# Editing a helical minibinder against a phage tail assembly protein

The starting design is an 85-residue minibinder that rests its second and third helices against the target, a phage tail assembly protein from Fusobacteriaceae. All structures and binding outcomes here come from computation, and none is an experimental measurement.

Target sequence, possibly a single domain of the protein: MEFKEKNPEGQQKEQKIEINKKKKDYVTVIGGVTTINLKHPIKFNDVDIFEVKMDFNSLNGAKLCEAEVVSQGRYYSPSSEIKFGQAYQAAVGAAAADLPYEAILELKHSDFDILVEVVKGFLLA

Starting binder: SEEAYLRKVERILELLRKVMPPEYARVMKREAEKRIRLFRRSLKKKAKGLSEEEIRKRYRSFYRKLLRWLRKILRRAREAKARAQ

Folding the sequences together gives this model.
Amino acid sequence: MEFKEKNPEGQQKEQKIEINKKKKDYVTVIGGVTTINLKHPIKFNDVDIFEVKMDFNSLNGAKLCEAEVVSQGRYYSPSSEIKFGQAYQAAVGAAAADLPYEAILELKHSDFDILVEVVKGFLLA
Amino acid sequence: SEEAYLRKVERILELLRKVMPPEYARVMKREAEKRIRLFRRSLKKKAKGLSEEEIRKRYRSFYRKLLRWLRKILRRAREAKARAQ
Repeated sequence: MEFKEKNPEGQQKEQKIEINKKKKDYVTVIGGVTTINLKHPIKFNDVDIFEVKMDFNSLNGAKLCEAEVVSQGRYYSPSSEIKFGQAYQAAVGAAAADLPYEAILELKHSDFDILVEVVKGFLLA
Repeated sequence: SEEAYLRKVERILELLRKVMPPEYARVMKREAEKRIRLFRRSLKKKAKGLSEEEIRKRYRSFYRKLLRWLRKILRRAREAKARAQ
């Protein structure tokens, strides 16, 4: 098998993230993909989610505009409950990860905070 | 079969296109597709340890939840359209 970072599983584990609520210790960047290893894995529609892998290079203007539409939450729930200042950031993260928006909204607060901080860094770069 | 479930999903997505603005209908289709892709990837990783019966039950459970979600969206979209008239 070619040198794809997956072959030496132990070497990928050497990049494991230290647990630290003050830092993004759960964040790994490999080959332009930012991976958040969830502190609190979730189960969404009978699927266990242990990580969120965001490929920001997969985004374009159209996907960013669709993220804005998604973040409005018009048909998901009462609109007033989704009008956080971080709703767009969550939607961009969901788009980059190819995950449902509602799955991102189910993250525990510590994982959600890590995700929106990573996305915020992307948007301000 | 998954084909039968997918036909039901497509029918609801078509109904959504009739009762919501195009940009929202497109987003709802995209969100449904992401749910299907997520489920398929998850099942593919676990299929080696599952019987055919277990696999069938997982498809059934997932699509019933997906259809329930889509029907909820459809009801909300129809209500919103009725209020706009």

Helix 2 makes most of the contacts. Near its start, binder Tyr24 and Val27 lie against target Val69 and its neighbours. Further along, binder Glu31 and Lys34 hydrogen-bond to the target backbone, and binder Leu38 sits among target Val47, Leu99 and Pro100. Positive binder side chains pair with target Asp46, Asp48, Glu66, Asp98 and Glu102. Helix 3 runs from target Asn45 and Asp46 to target Tyr75 and Tyr76.

Each mutant is built on the best design so far, called the template, and compared with it. Edits always refer to the binder.

## 1. Arg30→Tyr + Lys72→Glu

This mutant is a poorer predicted binder. Tyrosine still touches target Glu66 but cannot replace the salt bridge made by Arg30 in helix 2. Position 72 has no lasting contact in either form, though nearby binder Trp69 loses its hydrogen bond to target Glu102. Either loss could matter.

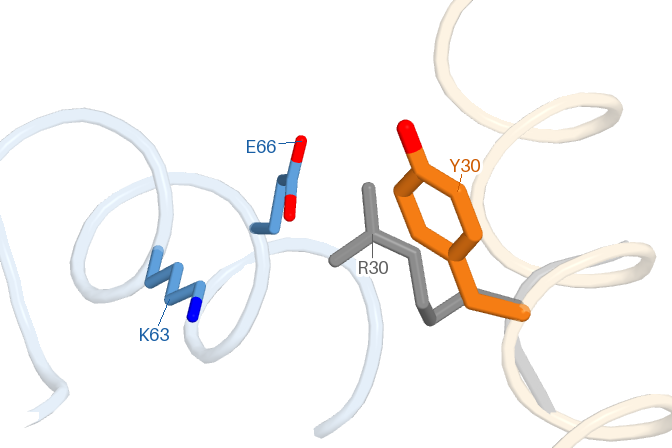
Arg30→Tyr beside target Lys63 and Glu66, with the old side chain gray, the new one orange and target residues blue. The close-ups each come from a single predicted structure, whose polar contacts are dashed; only those that persist from model to model count as bonds in the text.

## 2. Arg35→Lys + Leu38→Phe

Computed binding goes down sharply. In the template, these helix 2 residues together cover target Phe44, Val47, Leu99 and Pro100. The mutant cannot be placed reliably, so its contacts are unknown. A rigid phenyl ring may be too bulky for the space that leucine fills.

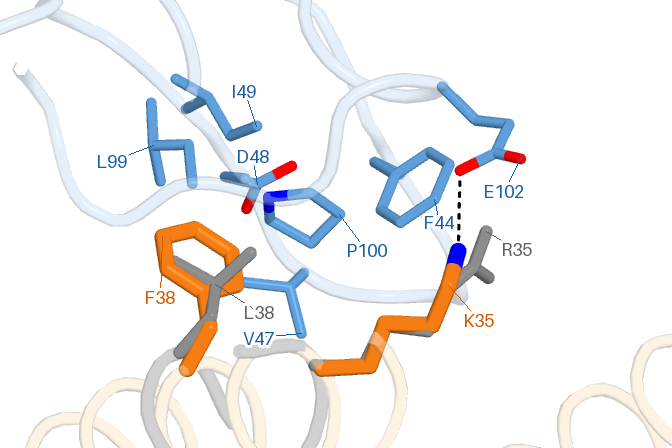
Leu38→Phe and Arg35→Lys near target Phe44, Val47, Leu99, Pro100 and Glu102.

## 3. Arg30→Asn + Arg35→Lys + Arg41→Glu

The trio is predicted to bind more weakly. Binder Lys35 keeps arginine's contacts, including the salt bridge to target Glu102. However, the short Asn30 hardly reaches target Glu66, and Glu41 gives up the pairing with target Asp98. Removing positive partners from two target acids is the likelier cause.

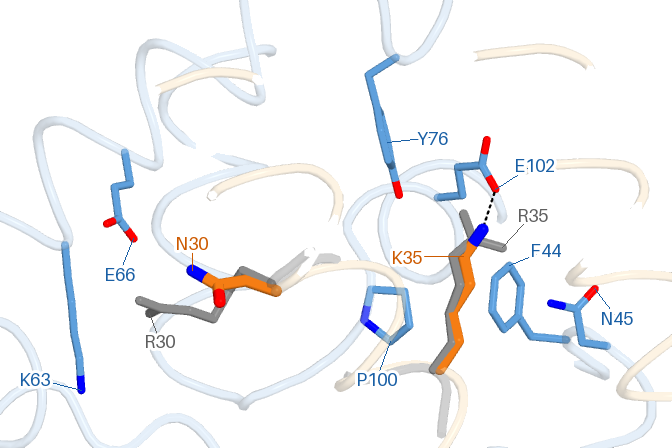
Arg35→Lys and Arg30→Asn with target Phe44, Glu66, Pro100 and Glu102.

## 4. Arg35→Lys + Ser42→Thr + Lys65→Ile

This combination is far inferior by the score. Binder Lys35 again preserves the old contacts, and Thr42 meets target Val47 as serine does. The clearest change is in helix 3, where Ile65 loses lysine's salt bridge to target Asp46 and only grazes target Asn45. That makes it the main suspect.

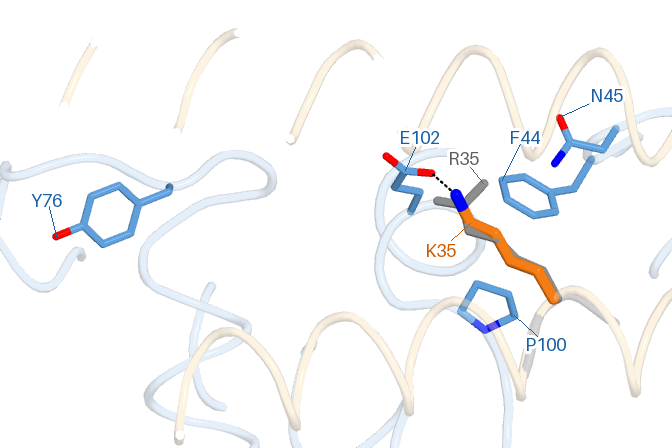
Arg35→Lys among target Phe44, Pro100 and Glu102.

## 5. Arg37→Leu + Leu38→Phe

These edits are predicted to be very harmful. No dependable bound arrangement emerges, as in the earlier mutant with Phe38, which adds to the suspicion that the ring fits badly. Leucine at binder position 37 also lacks the charge that pairs arginine with target Asp98, so both edits may contribute.

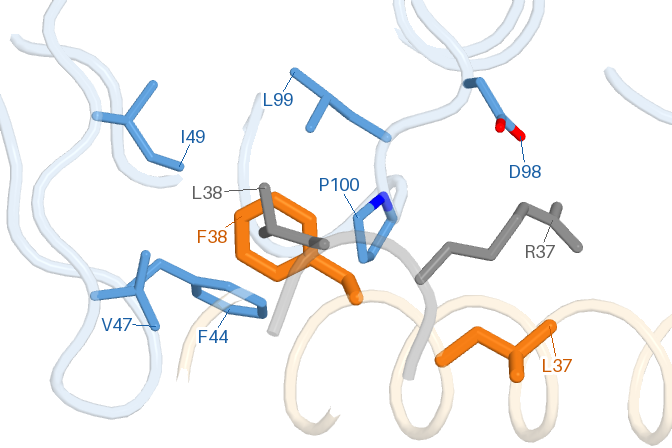
Leu38→Phe and Arg37→Leu facing target Val47, Asp98, Leu99 and Pro100.

## 6. Met20→Leu + Tyr24→Asn

Computed binding falls with this pair. Binder Tyr24 spans target Val69, Arg74 and Tyr75 and hydrogen-bonds to target Gln72. Asparagine reaches only Tyr75, bonding to its backbone, which probably does not make up for the ring's broad coverage. In the binder's loop, residue 20 moves from target Tyr75 to Tyr76.

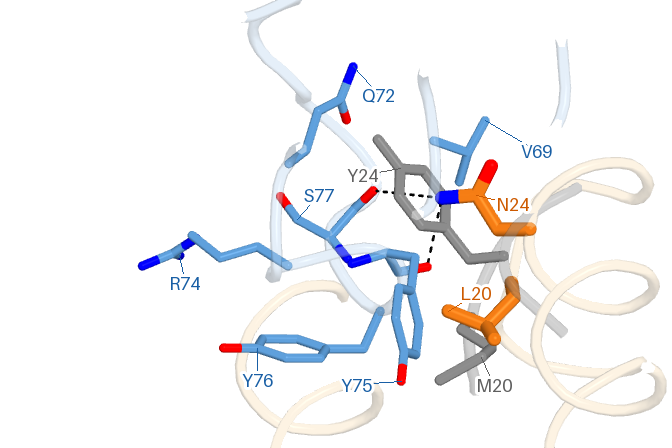
Tyr24→Asn and Met20→Leu near target Val69, Gln72, Arg74, Tyr75 and Tyr76.

## 7. Val27→Met + Lys34→Tyr

The result is a much poorer predicted binder, with no trustworthy placement. In the template, Val27 fits against target Glu66, Val69 and Val70, while Lys34 hydrogen-bonds to the backbone of target Leu99. Both replacements are bulkier and might keep helix 2 from seating.

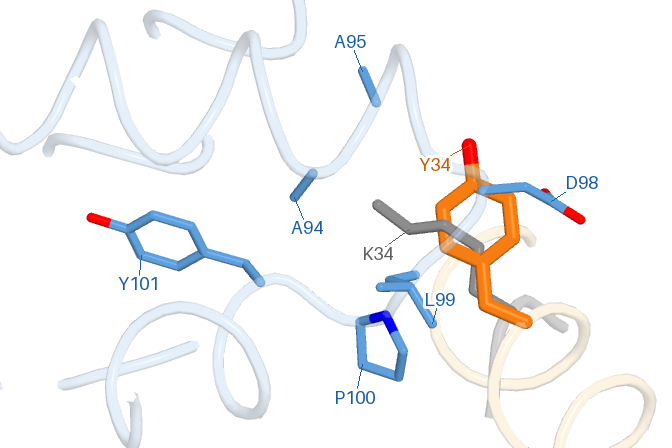
Lys34→Tyr alongside target Asp98, Leu99, Pro100 and Tyr101.

## 8. Arg35→Met + Lys72→Arg

This mutant is predicted to bind more tightly and becomes the template. Met35 gives up the salt bridge to target Glu102 but still lies against it and target Phe44 and Pro100. Binder Leu38 now reaches Phe44 too, while binder Arg41 loses its bridge to target Asp98.

A flexible, nonpolar methionine plausibly suits the phenylalanine and proline rings. Binder Arg72 makes no persistent contact here, but its share of the gain cannot be separated.

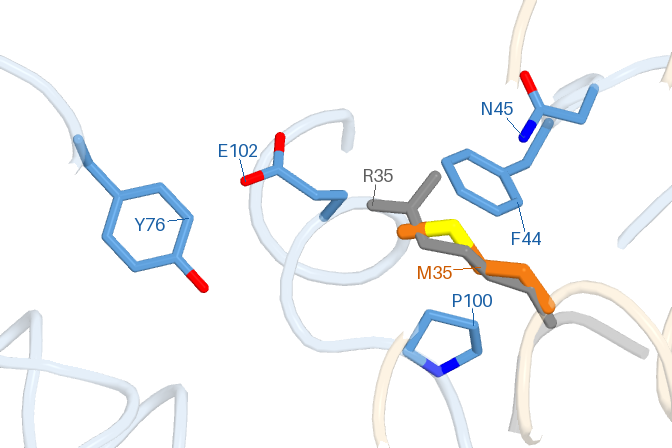
Arg35→Met against target Phe44, Pro100 and Glu102.

## 9. Met35→Pro + Ser61→Lys

Predicted binding drops steeply. Pro35 touches only target Pro100, and because proline lacks a backbone NH, it probably disturbs helix 2 as well. In helix 3, Lys61 replaces serine's hydrogen bond to target Asp46 with a salt bridge, but binder Lys65 loses its own bridge to that acid.

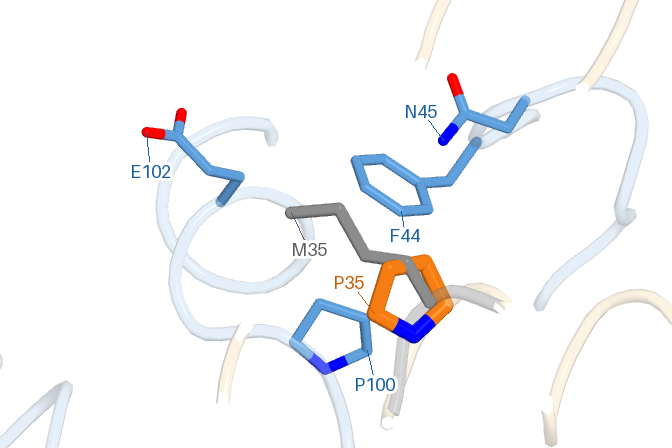
Met35→Pro beside target Phe44, Asn45, Pro100 and Glu102.

## 10. Val27→Arg + Arg58→Tyr + Arg76→Trp

By the score, this mutant is far inferior, and its position on the target is unresolved. In the template, Arg58 only brushes target Asp46 and Arg76 leans on target Tyr75. Like methionine earlier, arginine at binder position 27 may crowd the target helix, though there are no new contacts to confirm this.

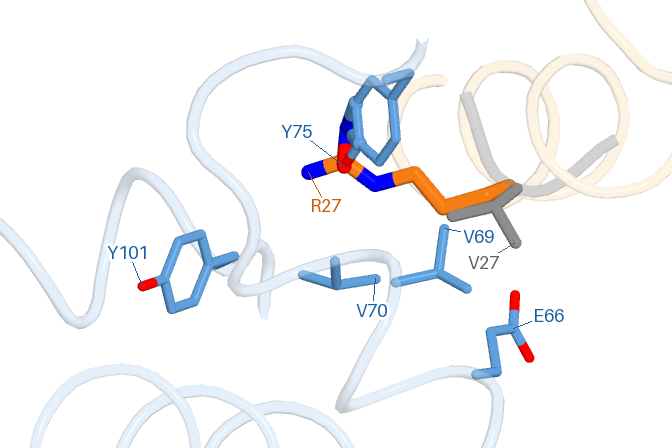
Val27→Arg opposite target Glu66, Val69 and Val70.

## 11. Val27→Ala + Phe62→His

Computed binding goes up, and both edits enter the template. Ala27 keeps only target Glu66 among valine's partners. His62 just skims target Asn45 and Asp46, whereas phenylalanine rests on Asn45.

These lighter contacts do not explain the gain directly. Smaller side chains may let the helices settle differently: binder Arg41 regains its salt bridge to target Asp98, and binder Lys65 and Ile73 come to rest on target Asp46 and Tyr75, respectively.

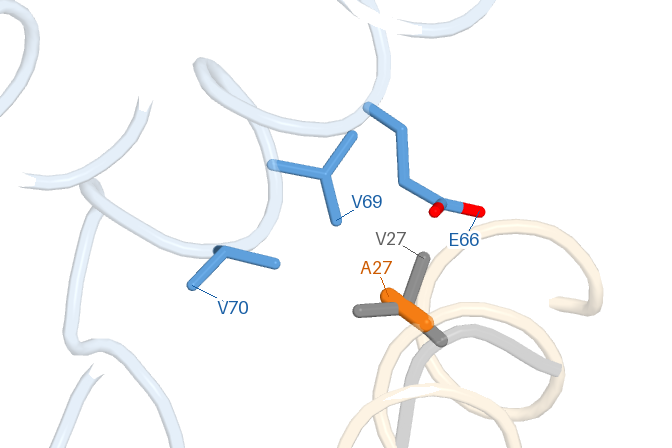
Val27→Ala next to target Glu66, Val69 and Val70.

## 12. Val9→Ala + Arg30→His + Arg76→Glu

Together these edits are predicted to be helpful, and all three are carried forward. Binder Arg76 contacts target Ser77 and the backbone of target Tyr76, whereas Glu76 forms a salt bridge with target Arg74. His30 holds target Glu66 through a hydrogen bond in place of a salt bridge. Ala9, in helix 1, stays off the interface.

The binder also shifts. Its Pro21 meets target Pro78 and its Glu23 hydrogen-bonds to target Tyr76, while its Met20 and Ile73 leave target Tyr75. The gain may reflect both the new charge pair and the new seating.

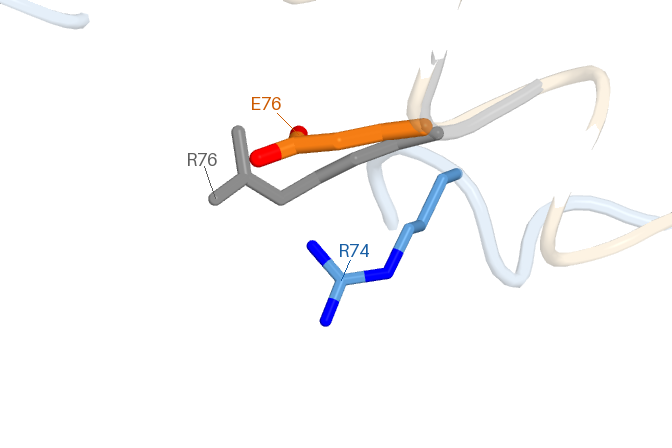
Arg76→Glu by target Arg74, with the old binder overlaid on the new pose.

## 13. Glu3→Asp + Glu23→Thr

Computed binding is essentially unchanged, so the template stays. Binder position 3 has no regular partner before or after. Thr23 loses glutamate's hydrogen bond to target Tyr76, and binder Pro21 and Tyr24 also part from that ring. These contacts appear dispensable.

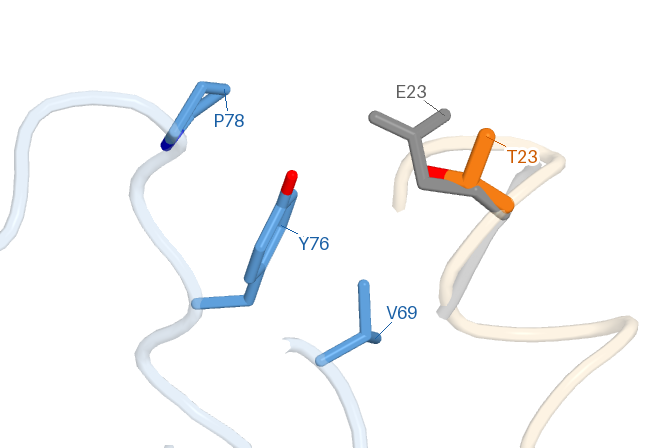
Glu23→Thr near target Val69, Tyr76 and Pro78.

## 14. Leu6→Glu + Ser61→Thr + Glu76→Ala

Weaker binding is predicted for this set. Ala76 touches target Tyr75 but forfeits the salt bridge to target Arg74, and Thr61 contacts target Asp46 without serine's hydrogen bond. Binder position 6 remains off the interface. The result suggests that at least one of the lost polar links is useful.

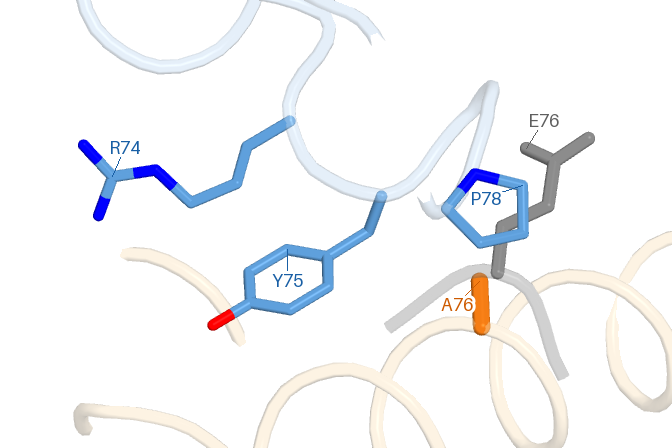
Glu76→Ala with target Arg74, Tyr75 and Pro78.

## 15. Leu6→Tyr + Arg37→Tyr + Leu38→Tyr

The three tyrosines make a far poorer predicted binder. Tyr37 loses the salt bridge to target Asp98, Tyr38 keeps target Leu99 and Pro100 but loses Val47, and the whole binder moves. Tyr6 does not engage the target. Again, a ring seems a poor substitute for binder Leu38, although the lost charge may matter too.

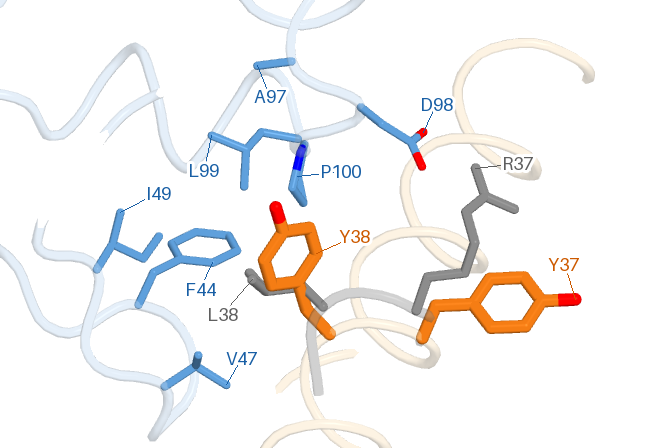
Leu38→Tyr and Arg37→Tyr beside target Val47, Asp98, Leu99 and Pro100.

## 16. Lys29→Met + Glu31→Met + Ile36→Met

This mutant is predicted to bind much more weakly. Binder positions 29 and 36 make no sustained contact in either form. Met31 touches target Val70, Pro100 and Tyr101 but loses glutamate's hydrogen bond to the Tyr101 backbone. Binder Lys34 also loses its bond to target Leu99, and binder Arg72 a salt bridge to target Glu102. Extra nonpolar contact apparently cannot replace these polar anchors.

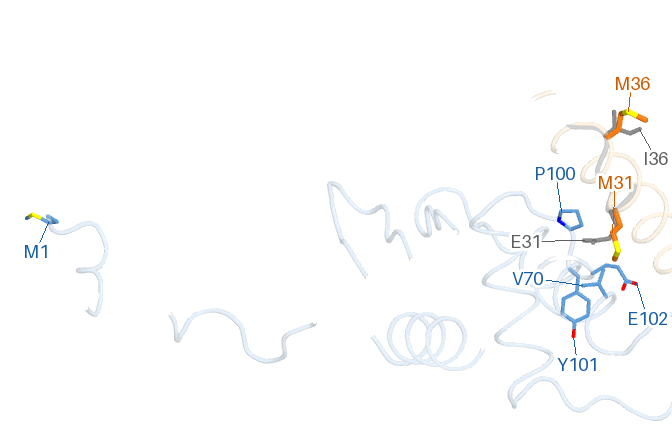
Glu31→Met and Ile36→Met with target Val70, Pro100, Tyr101 and Glu102.

## 17. Glu33→Arg + Arg37→Phe + Leu38→His

The mutant is inferior by the score. His38 hydrogen-bonds to the backbone of target Asp98 and touches target Leu99, but leaves Val47 and Pro100. Phe37 cannot form a salt bridge with Asp98, and binder Arg41 loses its bridge too. Binder position 33 has no partner either way. New hydrogen bonds from binder His62 to target Asn45 and Asp46 seem insufficient to compensate.

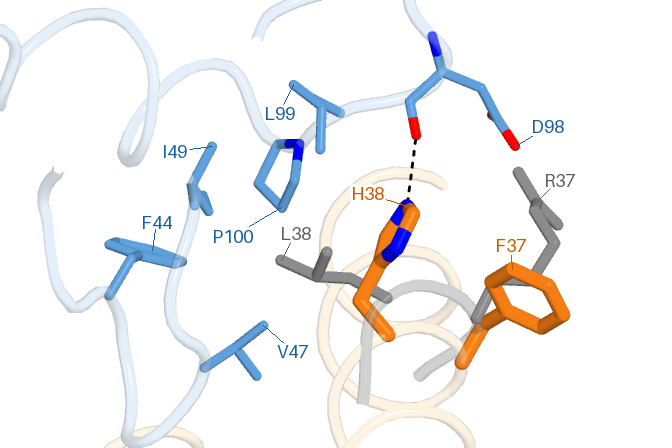
Leu38→His and Arg37→Phe near target Val47, Asp98, Leu99 and Pro100.

## What this target wants from a binder

The best design is mutant 12, a far better predicted binder than the start. It carries Val9→Ala + Val27→Ala + Arg30→His + Arg35→Met + Phe62→His + Lys72→Arg + Arg76→Glu.

Final binder: SEEAYLRKAERILELLRKVMPPEYARAMKHEAEKMIRLFRRSLKKKAKGLSEEEIRKRYRSHYRKLLRWLRRILREAREAKARAQ

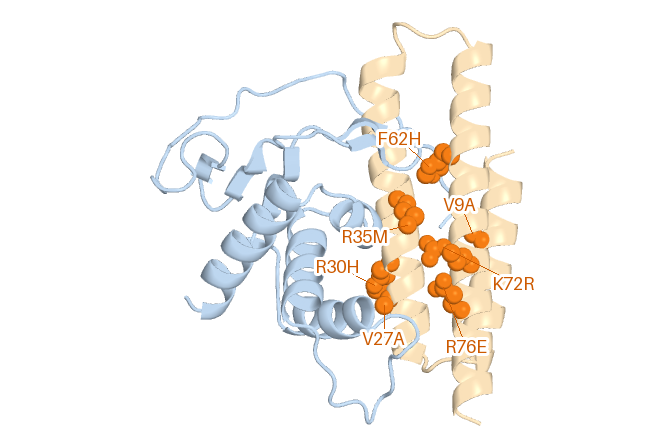
The final complex, with the target pale blue, the binder pale orange and side chains that differ from the start as orange spheres.

Its interface is modelled with confidence, but every edit is tested alongside others, so preferences at single positions remain inferences.

The predictions favor a nonpolar center on helix 2, with binder Met35 and Leu38 covering target Phe44, Val47, Leu99 and Pro100. Beside it, they favor keeping binder Glu31 and Lys34, which hydrogen-bond to the target backbone. Against the target helix carrying Glu66 and Val69, the preferred binder combination is a broad Tyr24, a small Ala27 and a hydrogen-bonding His30.

Around that center, the favored charges complement their local partners. Binder Arg37 and Arg41 pair with target Asp98, and binder Lys46, Lys65 and Arg72 with target Asp48, Asp46 and Glu102, respectively. Binder Ser61 adds a hydrogen bond to target Asp46, while the acidic binder Glu76 meets target Arg74.

The predictions argue against rings at binder position 38, long side chains at 27, proline at 35 and a short replacement for Tyr24. They also disfavor giving up the backbone hydrogen bonds from binder positions 31 and 34, or the positive charges that face target Asp46 and Asp98.